User: The target is a BrnT family toxin from Hyphomicrobium.

Target sequence: MGPAKAATNVVRHGVTFERAKDVFVDQKAIEALDESSSDEERWRILGRSSAGILMVVYTERRGRIRIISARMADKRERKTYLEQE

Starting binder sequence: QPSIEAIQDAIDEQFQQLAQQQGAEVEGDDEIAEALAALAENFDNEQIYEQFLAIAEQHLTPEQLESPEFDNLLYLFMREWRRARRRLRRRRQ

Predicted starting complex, target first:
Amino acid sequence: MGPAKAATNVVRHGVTFERAKDVFVDQKAIEALDESSSDEERWRILGRSSAGILMVVYTERRGRIRIISARMADKRERKTYLEQE
Amino acid sequence: QPSIEAIQDAIDEQFQQLAQQQGAEVEGDDEIAEALAALAENFDNEQIYEQFLAIAEQHLTPEQLESPEFDNLLYLFMREWRRARRRLRRRRQ
Repeated sequence: MGPAKAATNVVRHGVTFERAKDVFVDQKAIEALDESSSDEERWRILGRSSAGILMVVYTERRGRIRIISARMADKRERKTYLEQE
Repeated sequence: QPSIEAIQDAIDEQFQQLAQQQGAEVEGDDEIAEALAALAENFDNEQIYEQFLAIAEQHLTPEQLESPEFDNLLYLFMREWRRARRRLRRRRQ
């Protein structure tokens, strides 16, 4: 009998909002509209920072941007960033 | 105290002037996107970022430069710059 499923409520482990800002000035950053948006646009941006490649989620409403979360990119995301041309 | 709106105007004007100095025919009230598209041919990310910061430092206090309002302006600006460079890359193919 295996362990019960674990819920991961994680968070910005190893990453701070200051380092998340680096991603916005990376000219090679990859952006995509996140399909889980509600009544404002929610975006994902994948880019380089001093801490490594990060995945940052932010919202935009009427020209105002707010960072919602930031984390290290996972293996697939990192591969996507590194293999772009 | 200068406002973020005032710096937006200064940024637009300075980048339009810089694009015109590179020989681009940017008509006066054109959007910043056209100026950045013209600059993408000869400027890299560091040059554009440093120019943006230089303009901001002429108009904002150190406290304003650390504000969320300035962060927002920077993020939107760099997003437009990334889009301009992506469009240039497509045209060169």

Advisor: All the structures and binding effects discussed here are computed predictions, not measurements.

User: The first round is Y75R. Would you call the result a stronger or weaker binder?

Advisor: Far weaker, by prediction. Tyr75, in the binder's helix 5, rests against the target's Lys21, Phe24, Ile65 and Ile67. With arginine there, no reliable binding pose emerges. A flexible, charged side chain is probably a poor substitute for a ring on this largely nonpolar patch.

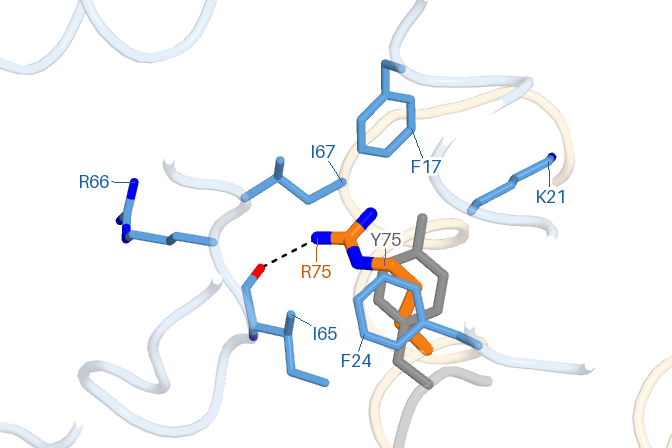
Y75R, with the old side chain in gray, the new in orange and target residues in blue, including Lys21, Phe24, Ile65 and Ile67. In every panel, a dashed line is a polar contact in that particular model; some don't hold up in repeat predictions, and the text doesn't count them.

User: After the R82I replacement, does binding go down?

Advisor: Yes, predicted binding drops sharply. Arg82 in binder helix 5 forms a salt bridge with target Glu31, hydrogen-bonds to the Phe24 backbone and touches Gln27 and Ala29. Isoleucine can supply neither polar interaction, which may be why the variant has no dependable pose.

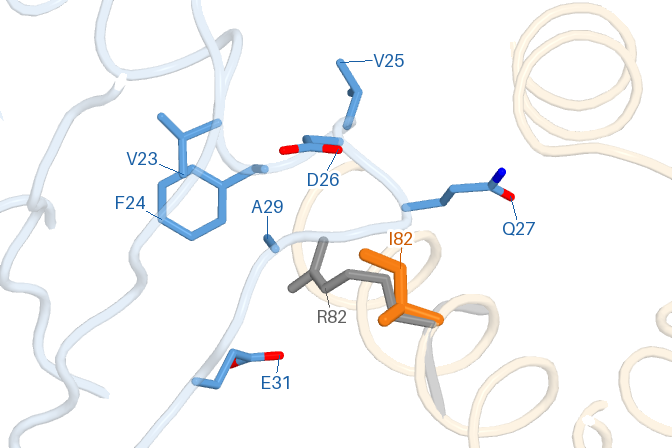
R82I laid onto the earlier pose, near target Phe24, Gln27, Ala29 and Glu31.

User: Would R89I outcompete the baseline, the best design so far?

Advisor: Yes, the predictions suggest it would, and it becomes the baseline. Arg89 in binder helix 5 only grazes target Glu85, and isoleucine makes no consistent contact here. Binder Asp71 also stops packing against target Lys21. These contacts do not explain the gain.

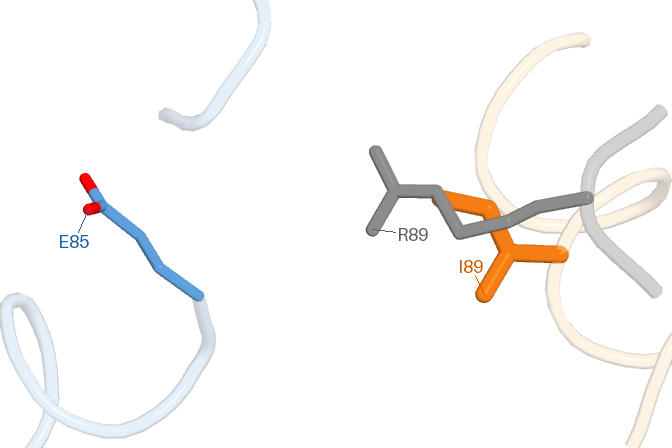
R89I beside target Glu85.

User: Does Y49F/M78W hold on to the target more tightly?

Advisor: Seemingly not; its modelled grip loosens greatly. The binder's Tyr49 in helix 3 and Met78 in helix 5 both lean on target Val25, and the variant cannot be placed with confidence. Tryptophan might crowd that shared spot, but its effect cannot be separated from the loss of the tyrosine hydroxyl.

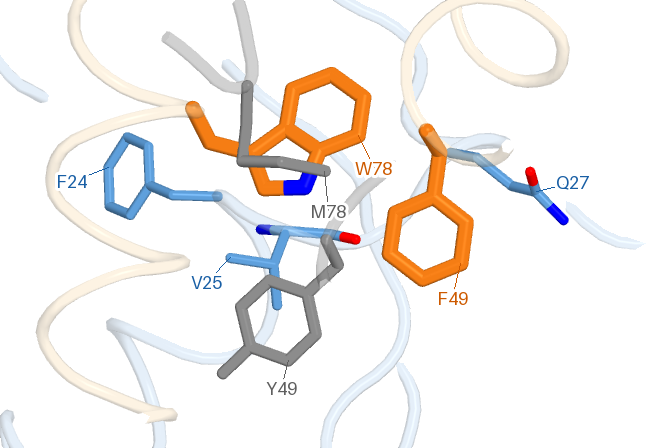
Y49F/M78W with target Phe24, Val25 and Gln27.

User: Can R82E out-bind the baseline?

Advisor: No, it is predicted to fall far short, with no convincing pose. The replacement reverses the charge of binder Arg82, so attraction to target Glu31 plausibly turns into repulsion. Glutamate's side chain also cannot donate a hydrogen bond to the target's Phe24 backbone.

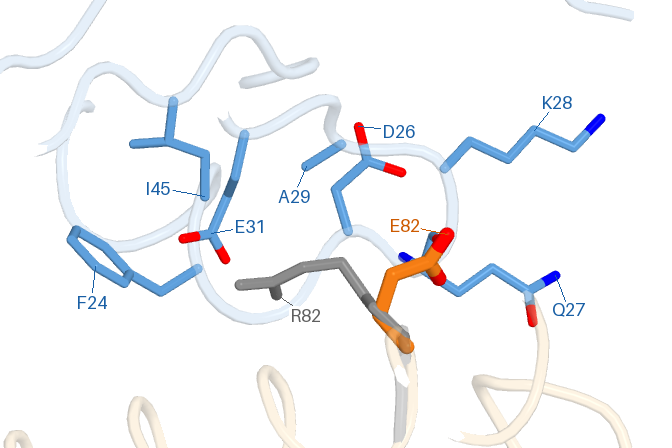
R82E laid onto the earlier pose, near target Phe24, Gln27, Ala29 and Glu31.

User: Is Y49L/N72S predicted to be the better binder?

Advisor: Yes, predicted better, and both replacements join R89I in the baseline. Binder Leu49 keeps tyrosine's contact with target Val25. In helix 5, binder Ser72 retains asparagine's packing against target Arg64 and its hydrogen bond to the Ile65 backbone, but gives up the one to Gly63.

Elsewhere, binder Leu76 now reaches target Glu60, and binder Arg79 and Trp81 gain hydrogen bonds to target Tyr58 and Gln27, respectively. The smaller side chains may let the helix settle more snugly, though neither can be credited alone.

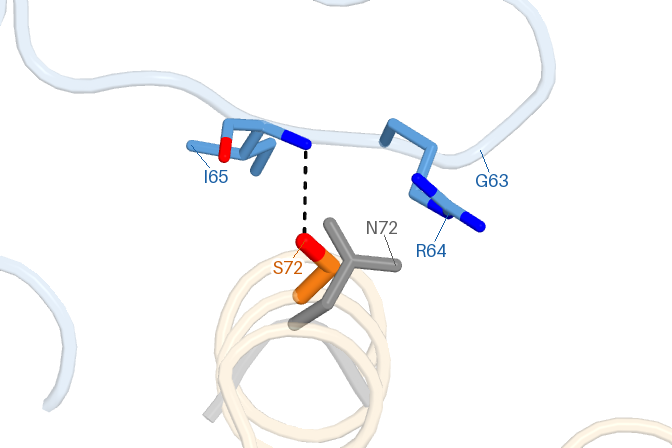
N72S with target Gly63, Arg64 and Ile65.

User: Would D44N/L74E make a stronger or weaker binder?

Advisor: A much weaker one is expected. Asp44, in a binder loop, only brushes target Gln27, while Leu74 in binder helix 5 sits against target Val25. The variant finds no trustworthy pose. Putting a charge against valine is a likely cost, but this round does not isolate it.

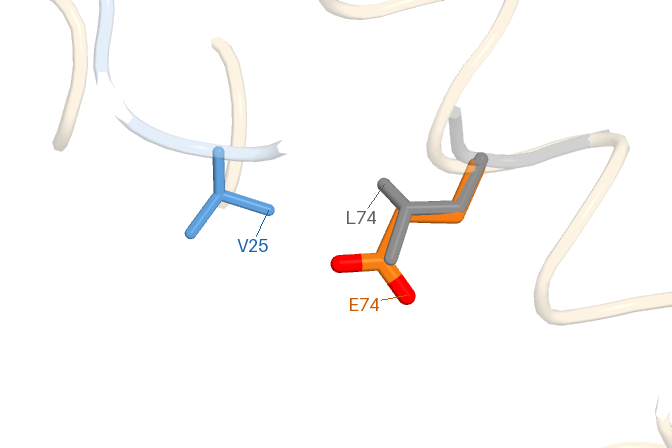
L74E laid onto the earlier pose, beside target Val25.

User: Does binding go down after L49K?

Advisor: Yes, computed binding falls steeply. Binder Leu49 helps cover target Val25, and with lysine the complex has no clear arrangement. Since both tyrosine and leucine can make that contact, the trouble is probably the cost of taking a charged group partly out of water.

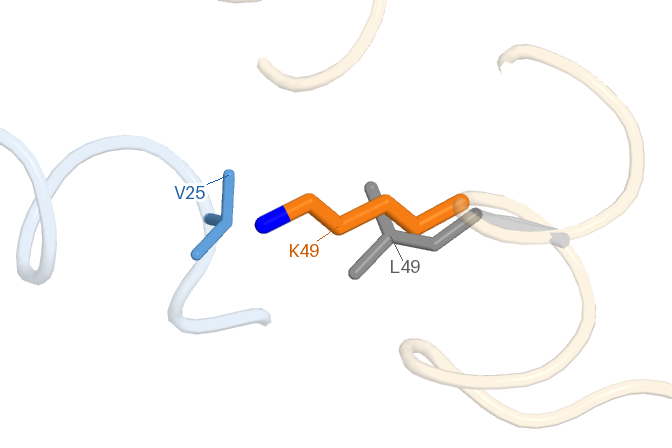
L49K laid onto the earlier pose, beside target Val25.

User: Would N45Q outcompete the baseline?

Advisor: Plausibly not; they look evenly matched in the predictions, so Asn45 stays. This residue in binder helix 3 hydrogen-bonds to the target's Val25 backbone, uses its own backbone to bond with target Gln27, and packs against that residue too. Glutamine keeps the packing and bonds to the backbones of both, suggesting that a longer amide can do much the same job.

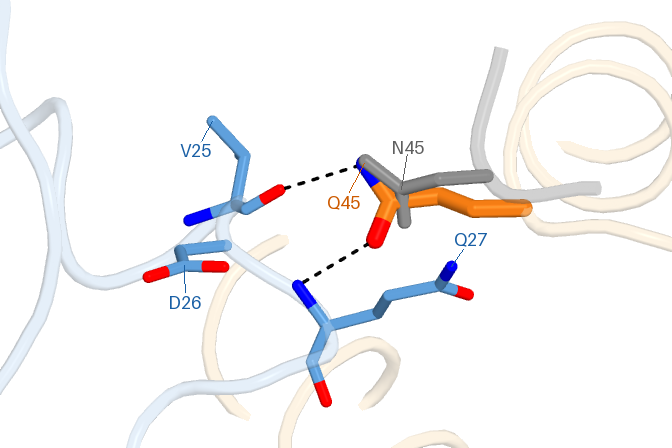
N45Q with target Val25, Asp26 and Gln27.

User: Does N45P/L76R grip the target more tightly?

Advisor: Seemingly not; its predicted hold is far looser. Binder Pro45 still touches target Gln27 but loses asparagine's hydrogen bonds, and binder Trp81 loses its bond to Gln27 as well. In helix 5, binder Leu76 lies against target Glu60, Gly63 and Ile65, whereas arginine keeps only Gly63, adding a bond to its backbone. Either replacement, or both, could be responsible.

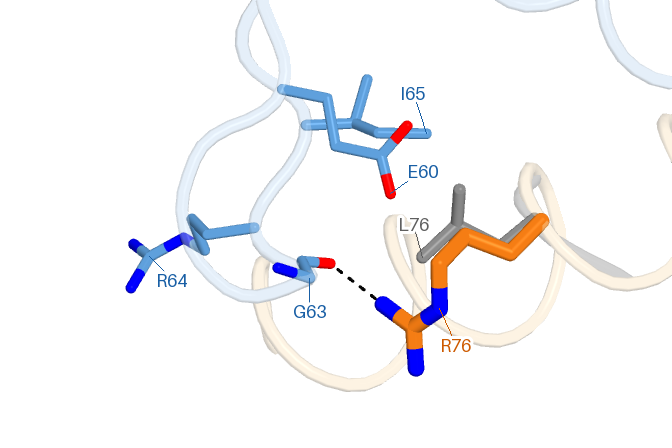
L76R with target Glu60, Gly63, Arg64 and Ile65.

User: Can L74F out-bind the baseline?

Advisor: No, it falls short by a wide computed margin. Phenylalanine touches target Val25 just as leucine does. However, the binder's Asn45 backbone and Trp81 lose their hydrogen bonds to target Gln27, and binder Arg82 leaves target Ala29. The larger ring may nudge neighbouring contacts apart, so being nonpolar seems insufficient here.

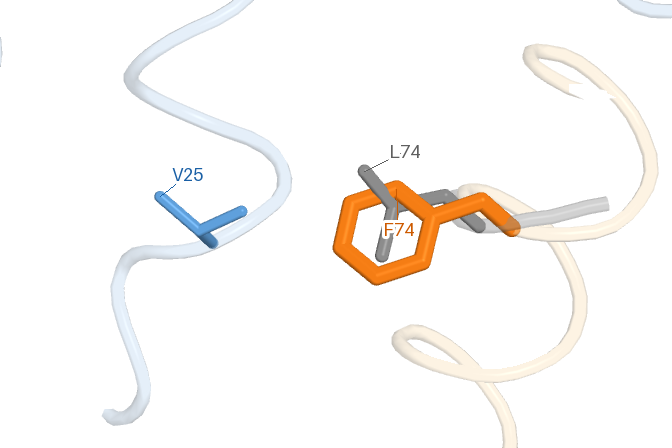
L74F beside target Val25.

User: With N45P alone, does binding go down?

Advisor: Yes, a large drop is predicted. Binder Pro45 has no lasting target contact, so asparagine's bonds to target Val25 and Gln27 disappear, along with the bond from binder Trp81 to Gln27. Proline has neither a side-chain amide nor a backbone NH, which likely accounts for the damage even without L76R.

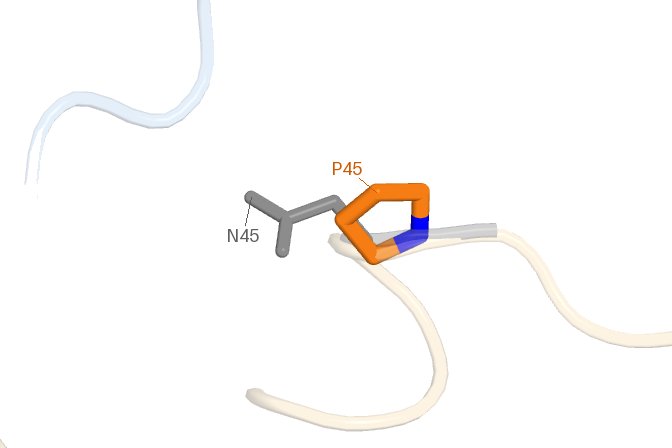
N45P with the old binder laid onto the new pose, and no target residue close enough to draw.

User: Would you call the E80R variant stronger or weaker?

Advisor: Stronger, by prediction, and E80R is carried into the baseline. Neither glutamate nor arginine at this spot in binder helix 5 steadily touches the target. Nearby, binder Arg82 gains a hydrogen bond to the target's Asp26 backbone, while binder Arg85 loses one to target Gln27. The added positive charge may suit the acidic residues of the site from a distance, but the contacts leave the cause open.

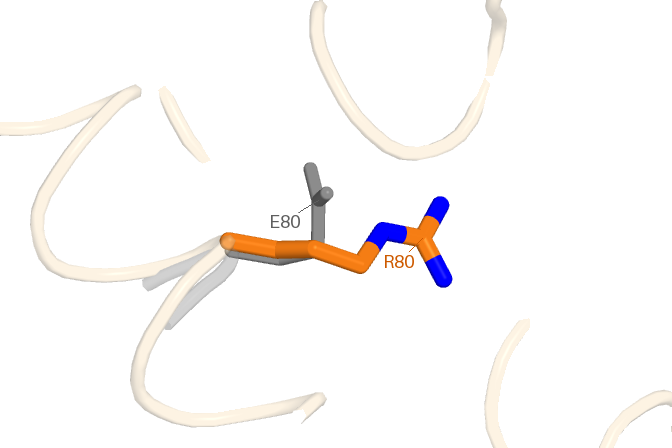
E80R, with no target residue close enough to draw.

User: Does binding decline after R85Q/R86I?

Advisor: Yes, modelled binding declines severely. In binder helix 5, Arg85 touches target Gln27 and forms a salt bridge with Glu85. Binder Arg86 hydrogen-bonds to target Gln84 and the backbones of Lys28 and Ala29. Without these arginines there is no reliable pose. Their charge and long polar reach probably matter, though their shares are unknown.

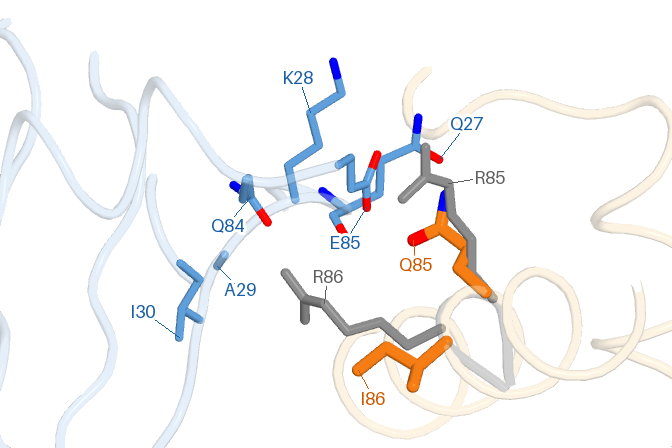
R85Q/R86I laid onto the earlier pose, near target Gln27, Lys28, Ala29, Gln84 and Glu85.

User: Would L49E/R86Q outcompete the baseline for the target?

Advisor: No, it is expected to lose heavily, and its placement is uncertain. Glutamate puts a charge where binder Leu49 meets target Val25, echoing the lysine round. Glutamine is shorter than binder Arg86 and may not span target Lys28, Ala29 and Gln84. Either change could contribute.

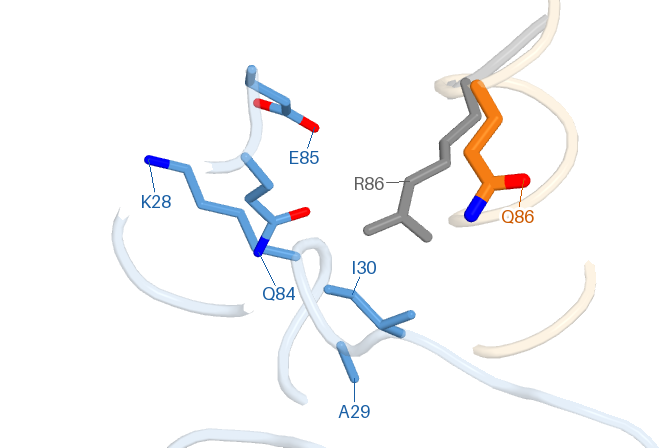
R86Q laid onto the earlier pose, near target Lys28, Ala29 and Gln84.

User: Does E69K/R82E hold on more tightly?

Advisor: Seemingly not; the computed grip is much looser, with no settled pose. Glu69 in binder helix 5 pairs with target Arg64, and binder Arg82 with target Glu31, so both salt bridges would become meetings of like charges. R82E is very damaging alone on an earlier baseline, which leaves the effect of E69K unclear.

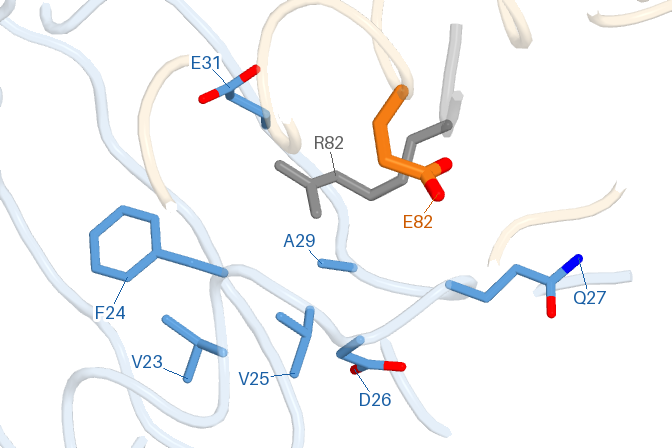
R82E with target Phe24, Asp26, Gln27, Ala29 and Glu31.

User: Can N45S out-bind the baseline?

Advisor: No, it is predicted to fall short. Binder Ser45 still touches and hydrogen-bonds to target Gln27, but lacks asparagine's bond to the Val25 backbone. Binder Arg85 regains a bond to target Gln27, while binder Trp81, Arg85 and Arg86 lose their links to target Gln27, Glu85 and Gln84, respectively. Serine may be too short to bridge the way asparagine and glutamine do.

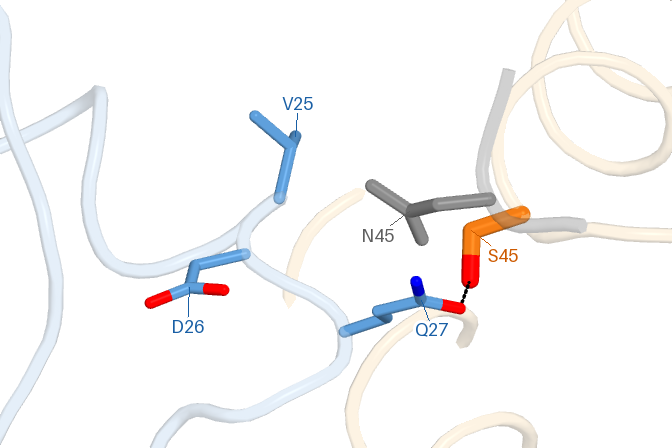
N45S with target Val25, Asp26 and Gln27.

User: Is I89R predicted to be the better binder here?

Advisor: No, predicted far worse. In this baseline, binder Ile89 does rest against target Glu85. Restoring arginine removes that contact, along with binder Arg85's salt bridge to Glu85 and binder Arg86's hydrogen bond to target Gln84. Isoleucine may help seat this end of the helix against the target's tail, which agrees with the earlier preference for it.

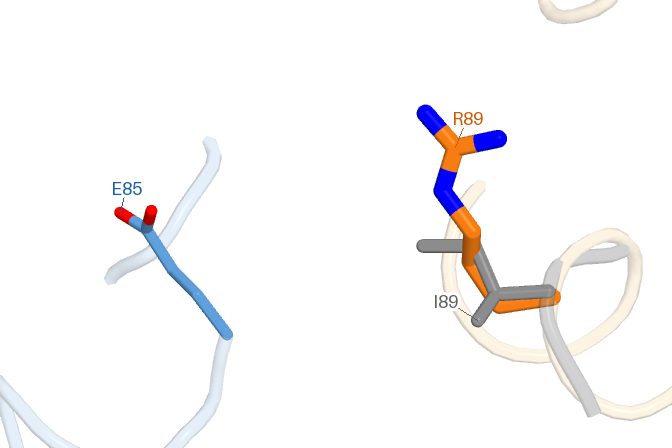
I89R beside target Glu85.

User: If L76Q/R79N is made, is the binder stronger or weaker?

Advisor: Far weaker in the predictions, with no credible pose. Binder Leu76 covers target Glu60, Gly63 and Ile65, while Arg79, a turn along the same binder helix, lies against target Glu31 and hydrogen-bonds to Tyr58. Glutamine would make the first contact more polar, and asparagine may lack the reach for the second. This round cannot separate the two.

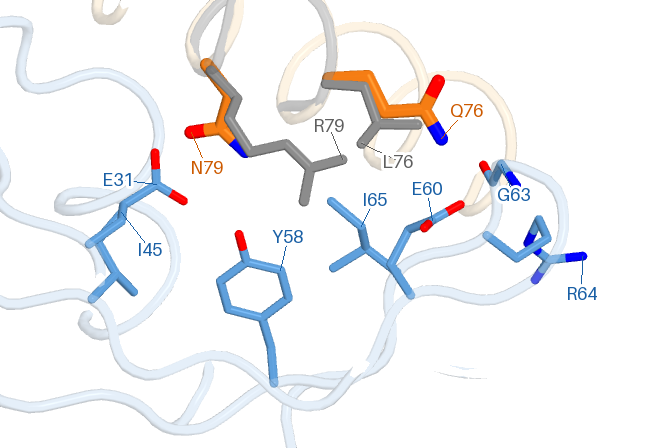
L76Q/R79N laid onto the earlier pose, near target Glu31, Tyr58, Glu60, Gly63 and Ile65.

User: Which design comes out best overall?

Advisor: The one carrying Y49L/N72S/E80R/R89I. It is predicted to bind far better than the starting design, and its interface is modelled with confidence.

Final binder sequence: QPSIEAIQDAIDEQFQQLAQQQGAEVEGDDEIAEALAALAENFDNEQILEQFLAIAEQHLTPEQLESPEFDSLLYLFMRRWRRARRRLIRRRQ

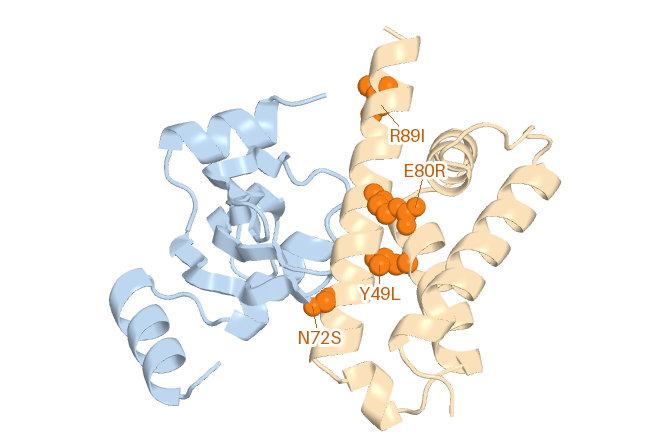
The whole final complex, with the target pale blue, the binder pale orange and side chains that differ from the start as orange spheres.

User: What does this target want from a binder?

Advisor: The predictions favor a closely fitted nonpolar centre with polar contacts around it. Binder Leu49, Leu74 and Met78 gather around target Val25, binder Tyr75 covers target Lys21, Phe24 and Ile65, and binder Leu76 also meets Ile65. Serine at binder position 72 is favored together with Leu49.

Among the polar contacts, the clearest preferences are for arginine at binder position 82, facing target Glu31 and the nearby backbone, and asparagine or glutamine at 45, bridging target Val25 and Gln27. Binder Glu69, Arg79, Arg85 and Arg86 look worth keeping, though the evidence comes only from paired replacements. Isoleucine at 89 and arginine at 80 are favored too, so positions at or beyond the edge of the interface deserve attention.

On the binder, the predictions argue against arginine at 75, lysine at 49, phenylalanine at 74, proline or serine at 45, and isoleucine or glutamate at 82. Less directly, the paired rounds caution against acidic side chains at 49 or 74, tryptophan at 78, and polar or charged side chains at 76.